Designing a nanobody against a putative secreted protein from Streptosporangiaceae

An exposed β-strand poses a particular chemical problem: a partner must satisfy its backbone hydrogen bonds while accommodating a mixture of greasy, polar and charged side chains. The site on this putative secreted protein from Streptosporangiaceae consisted of such strands and their adjoining loops.

Target sequence: MPRLVPAAASLTLALALASGCANGGAVSHYGKVVQGERDTTVNVRVTPGDRFSLAVPDTTAAGEDWTLITPPDPKVSSYISEEHVEEPSGTPGSTYFVLNAKKPGTTDVVVSPCPSCPPATFHITVSDQQS

Starting nanobody: QVQLQESGGGLVQAGGSLRLSCTVSGRTFGDIPMGWFRQAAGKGREFVAAMQEGLDIEYHTDSVKGRFTISKDSAKNTMYLQMNSLKPEDTAVYYCAHFKSPNARLSESYVANWGQGTQVTVSS

The predicted pose of the binder on its target:
């Protein structure tokens, strides 16, 4: 093989399996996706500079809207956007709360699908080392 | 083909502790959740706790938060559920679970492999 055809060798293992070629929009914009559910608490560790998203399942039952009850501590993590993503037929969509990790520390993010519903709670630890 | 075998169930008084073990055979990946469900008599199987070890993520249903701790011993290929401050409403058959994908929802329809279950009974 000529050395002058480097990345075009599609090599090679640069081949775009879904895992080798991450879902462009999801990986670049959503970063690390952390799943949550009503009536659960999620503990997650991220590193300063990481993009990550807190994803919660929408239901096909009408009227459920996830809302941000407790935003992140802005000294620890910034909040970028809330995005609703519909799924193909037969699978409920998800709401994504997109964040950037800023500085070491801890913060909670609490989201709820209705005023009196049990929330989804995300306990986020930002640290310089991933354990 | 992931295979799961639970142990450590039994009878315990309210306020007591119990540690469940799930021995895992077959190939697993740290970004795929593994965890525990439970089924009380006459009820559906409900999520209890899970972890994605490779991603440093742990999940707990809020009714067990602060009381139950999920962990893994990679050398023994064994996942644990440490159950403290047990209540009679924790009485159930507990199942070890291996989920279908890294993005699986925390419900039984997203589980790929189940253990056979171990009974936990908490007397008042």
């Amino acid at each position: 093989m000529p050395r002058l055809v480097p990345a075009a060798a599609s090599l090679t293992l640069a081949l775009a399996l879904a895992s080798g070629c991450a879902n462009g929009g999801a990986v670049s914009h959503y970063g690390k996706v952390v799943q949550g559910e009503r009536d659960t608490t999620v503990n997650v560790r991220v590193t300063p500079g990481d993009r990550f998203s807190l994803a919660v399942p929408d239901t096909t039952a009408a009227g459920e809207d996830w809302t941000l009850i407790t935003p992140p501590d802005p000294k620890v993590s910034s909040y970028i956007s809330e995005e609703h993503v519909e799924e193909p037929s037969g699978t409920p969509g998800s709401t994504y709360f997109v964040l950037n990790a800023k500085k070491p520390g801890t913060t909670d993010v609490v989201v709820s699908p209705c005023p009196s519903c049990p929330p989804a709670t995300f306990h986020i630890t930002v640290s310089d080392q991933q354990s | 083909q992931v295979q799961l075998q639970e142990s450590g169930g039994g009878l315990v008084q309210a306020g007591g502790s119990l540690r469940l073990s799930c021995t895992v055979s077959g190939r697993t990946f740290g970004d795929i959740p593994m965890g525990w469900f439970r089924q009380a008599a006459g009820k559906g199987r409900e999520f209890v706790a899970a972890m994605q070890e490779g991603l440093d993520i742990e999940y707990h249903t809020d009714s067990v938060k602060g009381r139950f701790t999920i962990s893994k011993d990679s050398a023994k290929n064994t996942m644990y559920l440490q159950m403290n401050s047990l209540k009679p409403e924790d009485t159930a058959v507990y199942y070890c679970a291996h989920f279908k994908s890294p993005n699986a929802r925390l419900s039984e329809s997203y589980v790929a492999n189940w253990g056979q279950g171990t009974q936990v009974t908490v007397s008042s």

Residues are numbered sequentially along each chain, without an antibody numbering scheme. All structures and binding outcomes here were computational predictions, and none was measured.

Initially, the nanobody's CDR2 and the following framework paired with the target backbone at Asp39, Thr41, Asn43 and Arg45. Each step made replacements in the parent sequence, meaning the best nanobody so far, and was judged against it.

Step 1. Glu58Thr and Tyr59Arg in CDR2 were combined with Ala104Ser in CDR3. Glu58 had paired backbones with target Asn43, Tyr59 had rested on target Val42, and Ala104 had grazed target Gln35. The modelled interaction became stronger, and this variant became the parent. Thr58 added a hydrogen bond to Asn43, while Arg59 kept the Val42 contact and bonded to the Gln35 backbone. These bonds probably helped, since Ser104 remained peripheral.

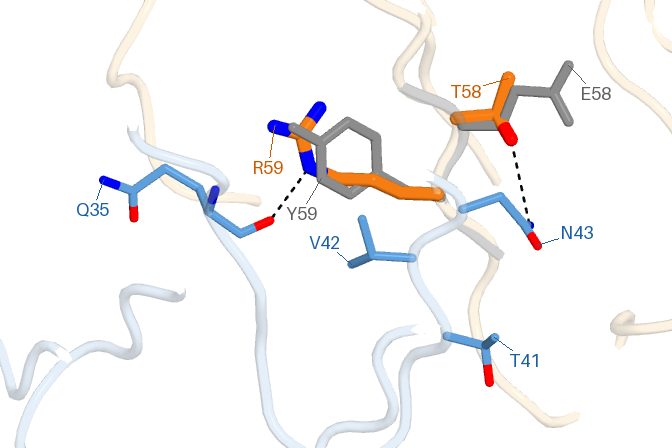
Tyr59Arg and Glu58Thr near target Gln35, Val42 and Asn43, with old side chains gray, new ones orange and target residues blue. Each close-up shows one of several predicted models, with close polar atoms joined by dashes; the description keeps to bonds found in a majority of the models.

Step 2. Thr58Ile, Arg59Tyr and Ser104Ala altered the residues bonded to target Asn43 and Gln35, and one skirting Gln35. The modelled interaction weakened greatly. Ile58 kept only the backbone pairing, and Tyr59 lay against Gln35 and Val42 without hydrogen bonding. Ile resembles Thr in branching but lacks its hydroxyl, suggesting that polarity mattered here.

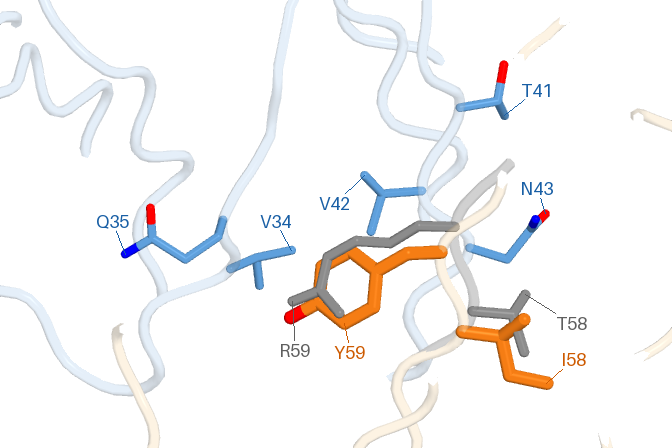
Arg59Tyr and Thr58Ile beside target Gln35, Val42 and Asn43.

Step 3. Arg59Asp and Arg105Tyr replaced the arginine bonded to target Gln35 and a CDR3 arginine that touched target Pro57 and bonded to Ser94 and the backbones of Pro92 and Gly93. The result was a much weaker modelled interaction, with no reliable placement. Arginine can donate several hydrogen bonds at long reach, which neither substitute was likely to reproduce.

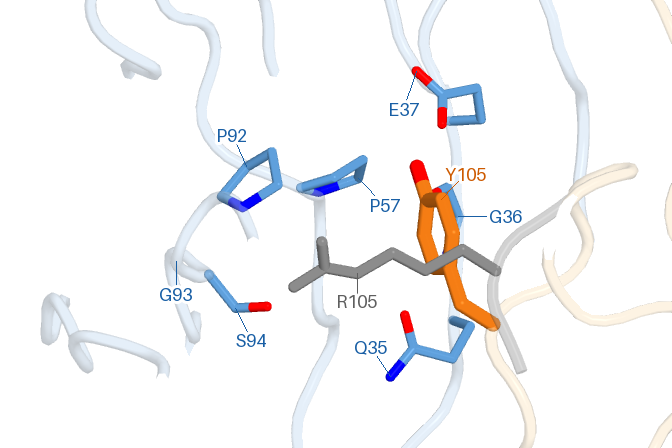
Arg105Tyr overlaid on the parent's pose, near target Pro57, Pro92, Gly93 and Ser94.

Step 4. Thr58Phe and Arg59Asn changed the partners of target Asn43, Gln35 and Val42, while Leu106Phe changed a CDR3 residue brushing target Glu37 and Thr40. The modelled interaction became far weaker, and its geometry uncertain. Phe58 had no hydroxyl, and Asn59 was perhaps too short to reach Gln35.

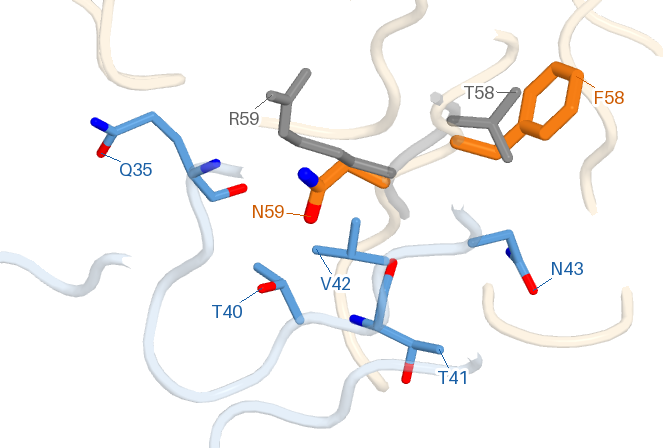
Arg59Asn and Thr58Phe overlaid on the parent's pose, near target Gln35, Val42 and Asn43.

Step 5. Asp56Asn, Ile57Leu and Ser104Asp came next. Asp56 had formed a salt bridge and backbone bond with target Arg45, Ile57 had nestled against target Lys32, Val34 and Val44, and Ser104 had skimmed Gln35. A large weakening of the modelled interaction followed, leaving no dependable pose. Asn lacks the bridging charge, and Leu favors strands less than Ile; either could have contributed.

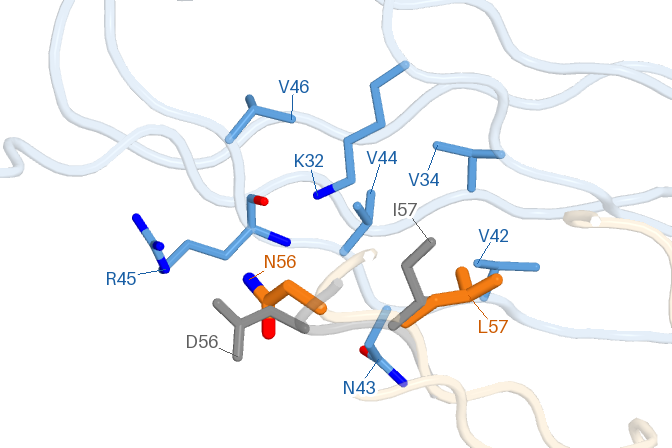
Ile57Leu and Asp56Asn overlaid on the parent's pose, near target Val34, Val44 and Arg45.

Step 6. Asp56Glu, Ser104Lys and Arg105Pro affected contacts with target Arg45, Gln35 and the Pro92–Ser94 stretch, respectively. The modelled interaction was much weaker, and no trustworthy complex emerged. Glu retained the charge, though at a longer reach, whereas Pro could donate no hydrogen bonds and may also have distorted CDR3.

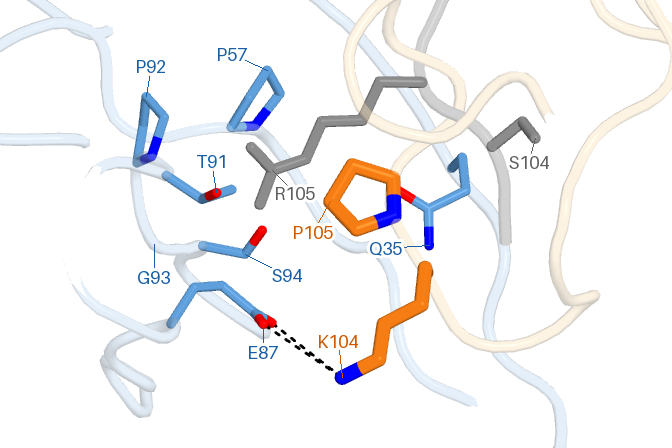
Arg105Pro and Ser104Lys near target Gln35, Pro92, Gly93 and Ser94.

Step 7. Arg59Phe was paired with Asn103Ala in CDR3. Arg59 had engaged target Gln35 and Val42, while Asn103 had only glanced off target Val33 and Gln35. The modelled interaction weakened sharply, with no settled pose. Loss of the arginine's hydrogen bond was a plausible cause, although Asn103 might have shaped its loop.

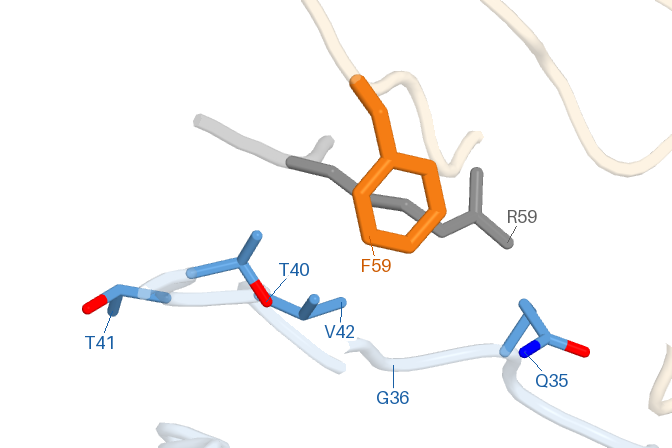
Arg59Phe beside target Gln35 and Val42.

Step 8. Arg59Glu, Asn103Asp and Leu106Gly changed the partner of the target's Gln35 backbone and residues lightly touching its Val33 and Glu37. This made the modelled interaction far weaker and the placement unreliable. The added carboxylates may have been unwelcome near the target's acidic Glu37 and Asp39.

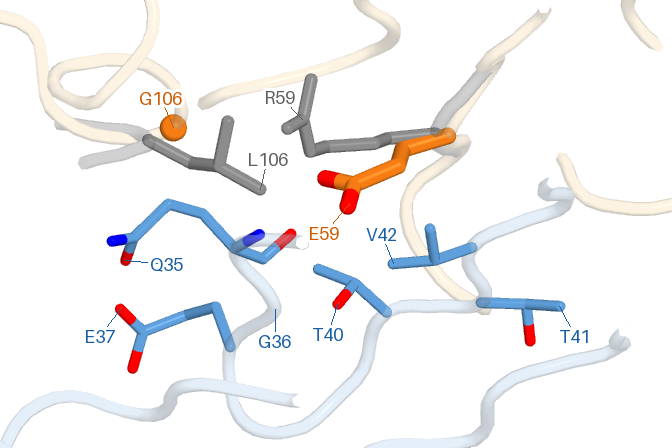
Arg59Glu and Leu106Gly overlaid on the parent's pose, near target Gln35, Glu37 and Val42.

Step 9. Asp56Ser, Ile57Phe and Tyr110Trp altered the bridge to target Arg45, the contact with target Val34 and Val44, and a CDR3 residue grazing target Thr91. The modelled interaction lost much of its strength, and no convincing pose remained. Ser could not form a salt bridge, and Phe may have crowded the valines.

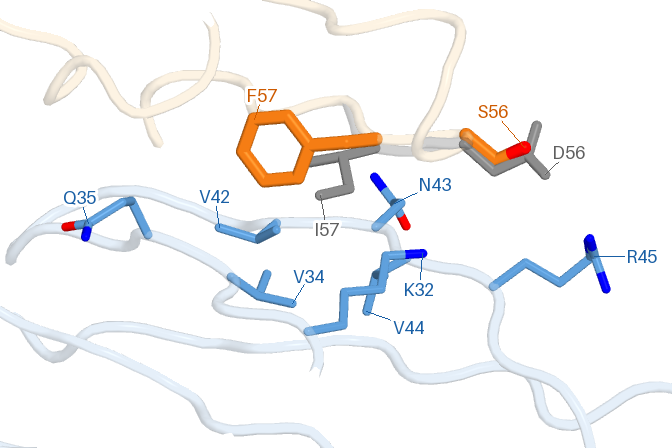
Ile57Phe and Asp56Ser overlaid on the parent's pose, near target Val34, Val44 and Arg45.

Step 10. Met34Ile in CDR1 accompanied Leu55Asp in CDR2 and Tyr110Gly. Met34 had made no steady contact, Leu55 had bonded through its backbone to target Lys32, and Tyr110 had brushed target Thr91. The modelled interaction strengthened, giving a new parent. Asp55 kept the bond and also leaned against Lys32, while Ile34 and Gly110 made no lasting contact and Asp56 lost its backbone bond to target Arg45. Charge attraction to Lys32 may have helped, although no salt bridge appeared and Asp55 was not tested alone.

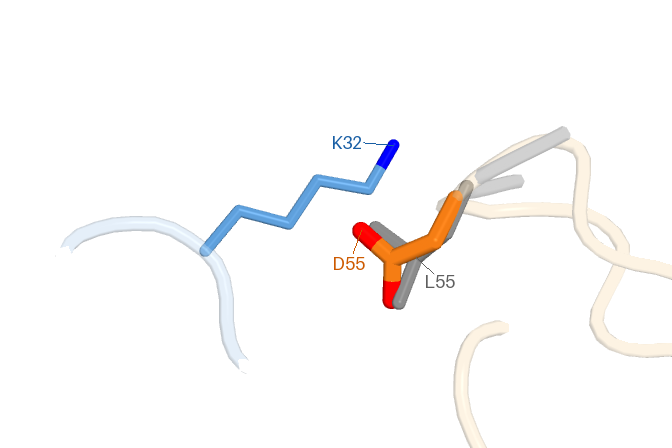
Leu55Asp beside target Lys32.

Step 11. Thr28Ile and Gly30Ser changed CDR1 residues that had no steady contact with the target. The modelled interaction grew stronger, and both replacements were carried forward. Neither new residue engaged the target, but Asp56 regained its backbone bond to target Arg45. Any effect was presumably indirect; the contacts did not reveal its route.

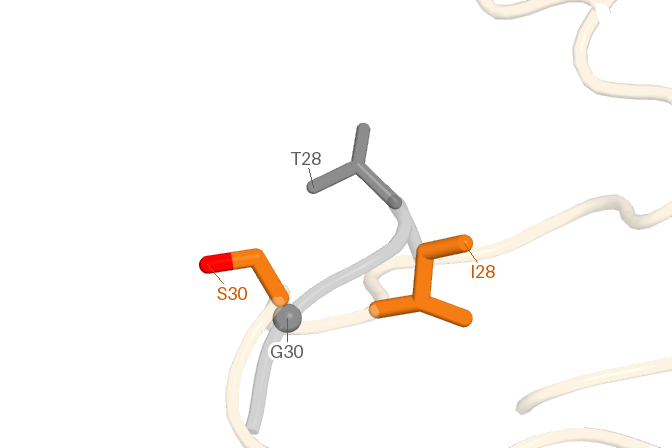
Thr28Ile and Gly30Ser, with no target residue close enough to be drawn.

Step 12. Asp55Lys, Asp56Thr and Thr58Ser replaced the partners of target Lys32, Arg45 and Asn43; Asp56 had by then also bonded to target Ser131. The modelled interaction became much weaker, without a credible pose. Removing both acids and placing a positive charge by Lys32 probably spoiled the electrostatic match.

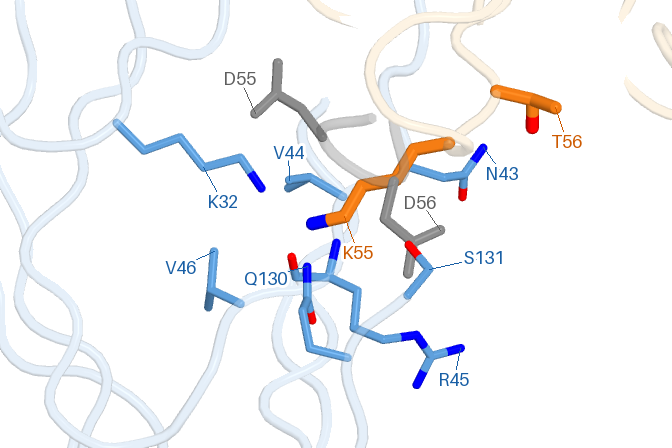
Asp56Thr and Asp55Lys overlaid on the parent's pose, near target Lys32, Arg45 and Ser131.

Step 13. Ile57Arg, Arg59Thr and Arg105Lys changed residues contacting target Val34 and Val44, Gln35 and Val42, and Pro92–Ser94, respectively. A far weaker modelled interaction resulted, with the nanobody's position unresolved. Arg57 would have brought charge to a hydrophobic patch, while Thr59 and Lys105 probably could not match the arginines' bonding.

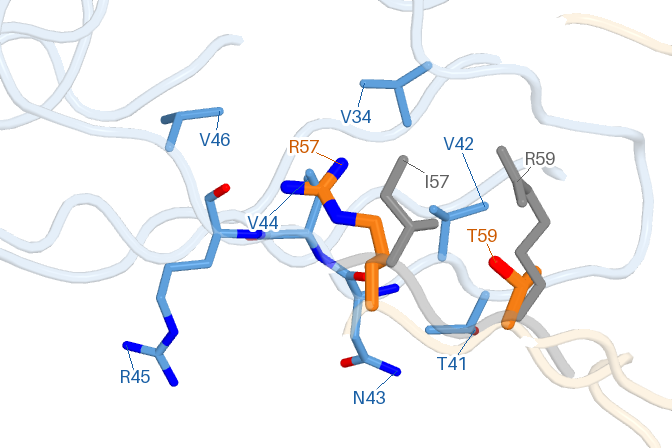
Ile57Arg and Arg59Thr overlaid on the parent's pose, near target Val34, Val42 and Val44.

Step 14. Asp55Glu, Asn103Asp and Ser104Pro were combined. Asp55 had lain against target Lys32, Asn103 had come to rest on target Val33, and Ser104 had skirted Gln35. The modelled interaction weakened substantially. Glu55 kept only the backbone bond, Asp103 left Val33 to graze Gln35, and Pro104 brushed target Glu37. Leu106 gained a backbone bond to Glu37, which apparently did not offset the lost packing.

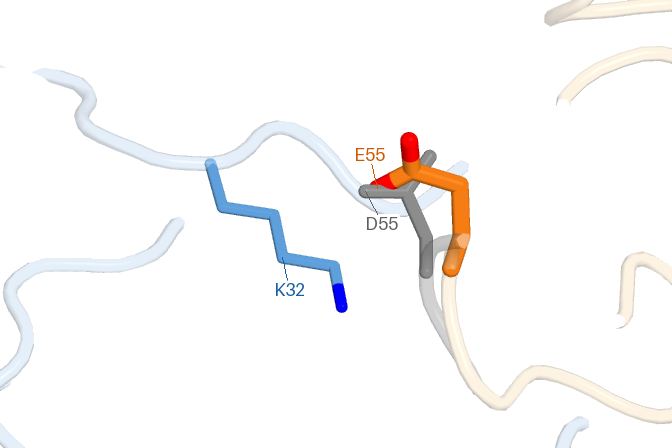
Asp55Glu beside target Lys32.

Step 15. Thr58Val, Arg59Tyr and Ser104Arg altered the hydrogen-bond partners of target Asn43 and Gln35 and a marginal Gln35 contact. The modelled interaction was greatly weakened and yielded no reliable structure. Val has nearly the shape of Thr without the hydroxyl, so this echoed step 2, though again Arg59 was lost simultaneously.

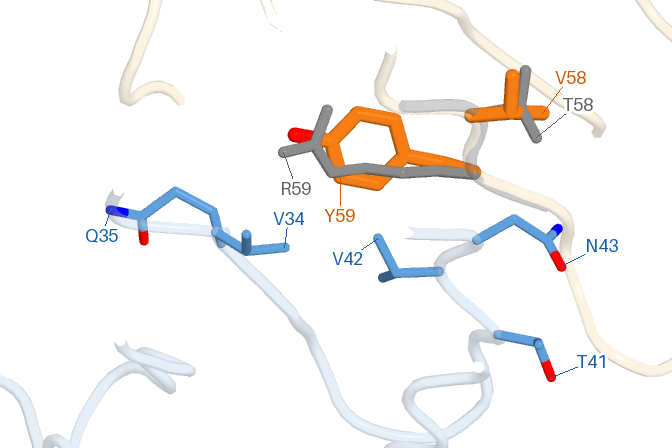
Arg59Tyr and Thr58Val near target Gln35, Val42 and Asn43.

Step 16. Glu53Phe, Ile57Asn and Ser104Arg replaced a CDR2 residue without steady contact, the residue covering target Val34 and Val44, and one skimming Gln35. Here the modelled interaction turned much weaker, with an uncertain pose. Polar Asn probably suited the valines poorly, although the other replacements could have contributed.

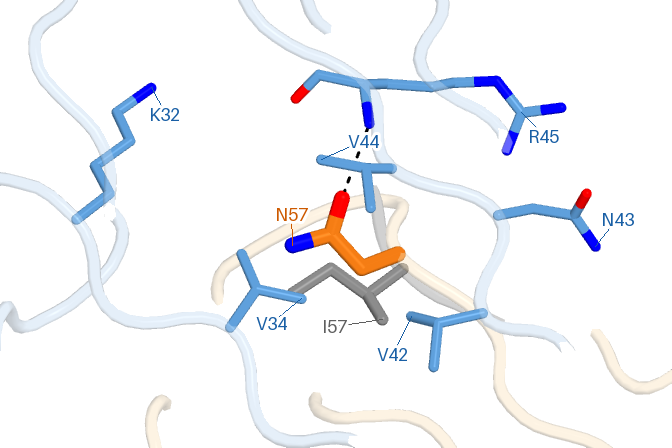
Ile57Asn near target Val34 and Val44.

The best design was that of step 11, carrying Thr28Ile, Gly30Ser, Met34Ile, Leu55Asp, Glu58Thr, Tyr59Arg, Ala104Ser and Tyr110Gly. Its modelled interaction was far stronger than the starting nanobody's, and its interface was predicted with confidence.

Final nanobody: QVQLQESGGGLVQAGGSLRLSCTVSGRIFSDIPIGWFRQAAGKGREFVAAMQEGDDITRHTDSVKGRFTISKDSAKNTMYLQMNSLKPEDTAVYYCAHFKSPNSRLSESGVANWGQGTQVTVSS

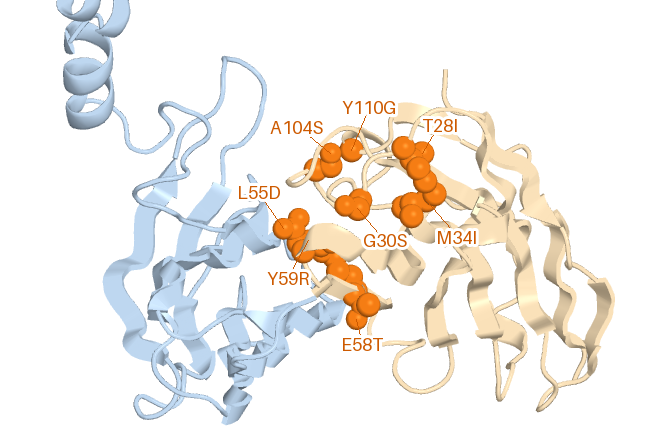
The final complex, with the target pale blue, the nanobody pale orange and side chains differing from the start as orange spheres.

The predictions favored a binder that paired with the target backbone through positions 56, 58, 60 and 62, supported by framework Phe47, Thr61 and Lys65. Along CDR2, they favored short acids at 55 and 56 facing target Lys32 and Arg45, a branched hydrophobe at 57 against Val34 and Val44, a small hydroxyl-bearing residue at 58 for Asn43, and arginine at 59 reaching the Gln35 backbone. In CDR3, they favored keeping Arg105 for target Pro92–Ser94, with Asn103 against Val33 and Leu106 against Gly36 and Glu37.

Variants that removed the acid at 56, put bulk or polarity at 57, made 58 hydrophobic or replaced either arginine were all predicted to bind much more weakly. Because replacements always came in groups, these preferences remained inferences about individual positions.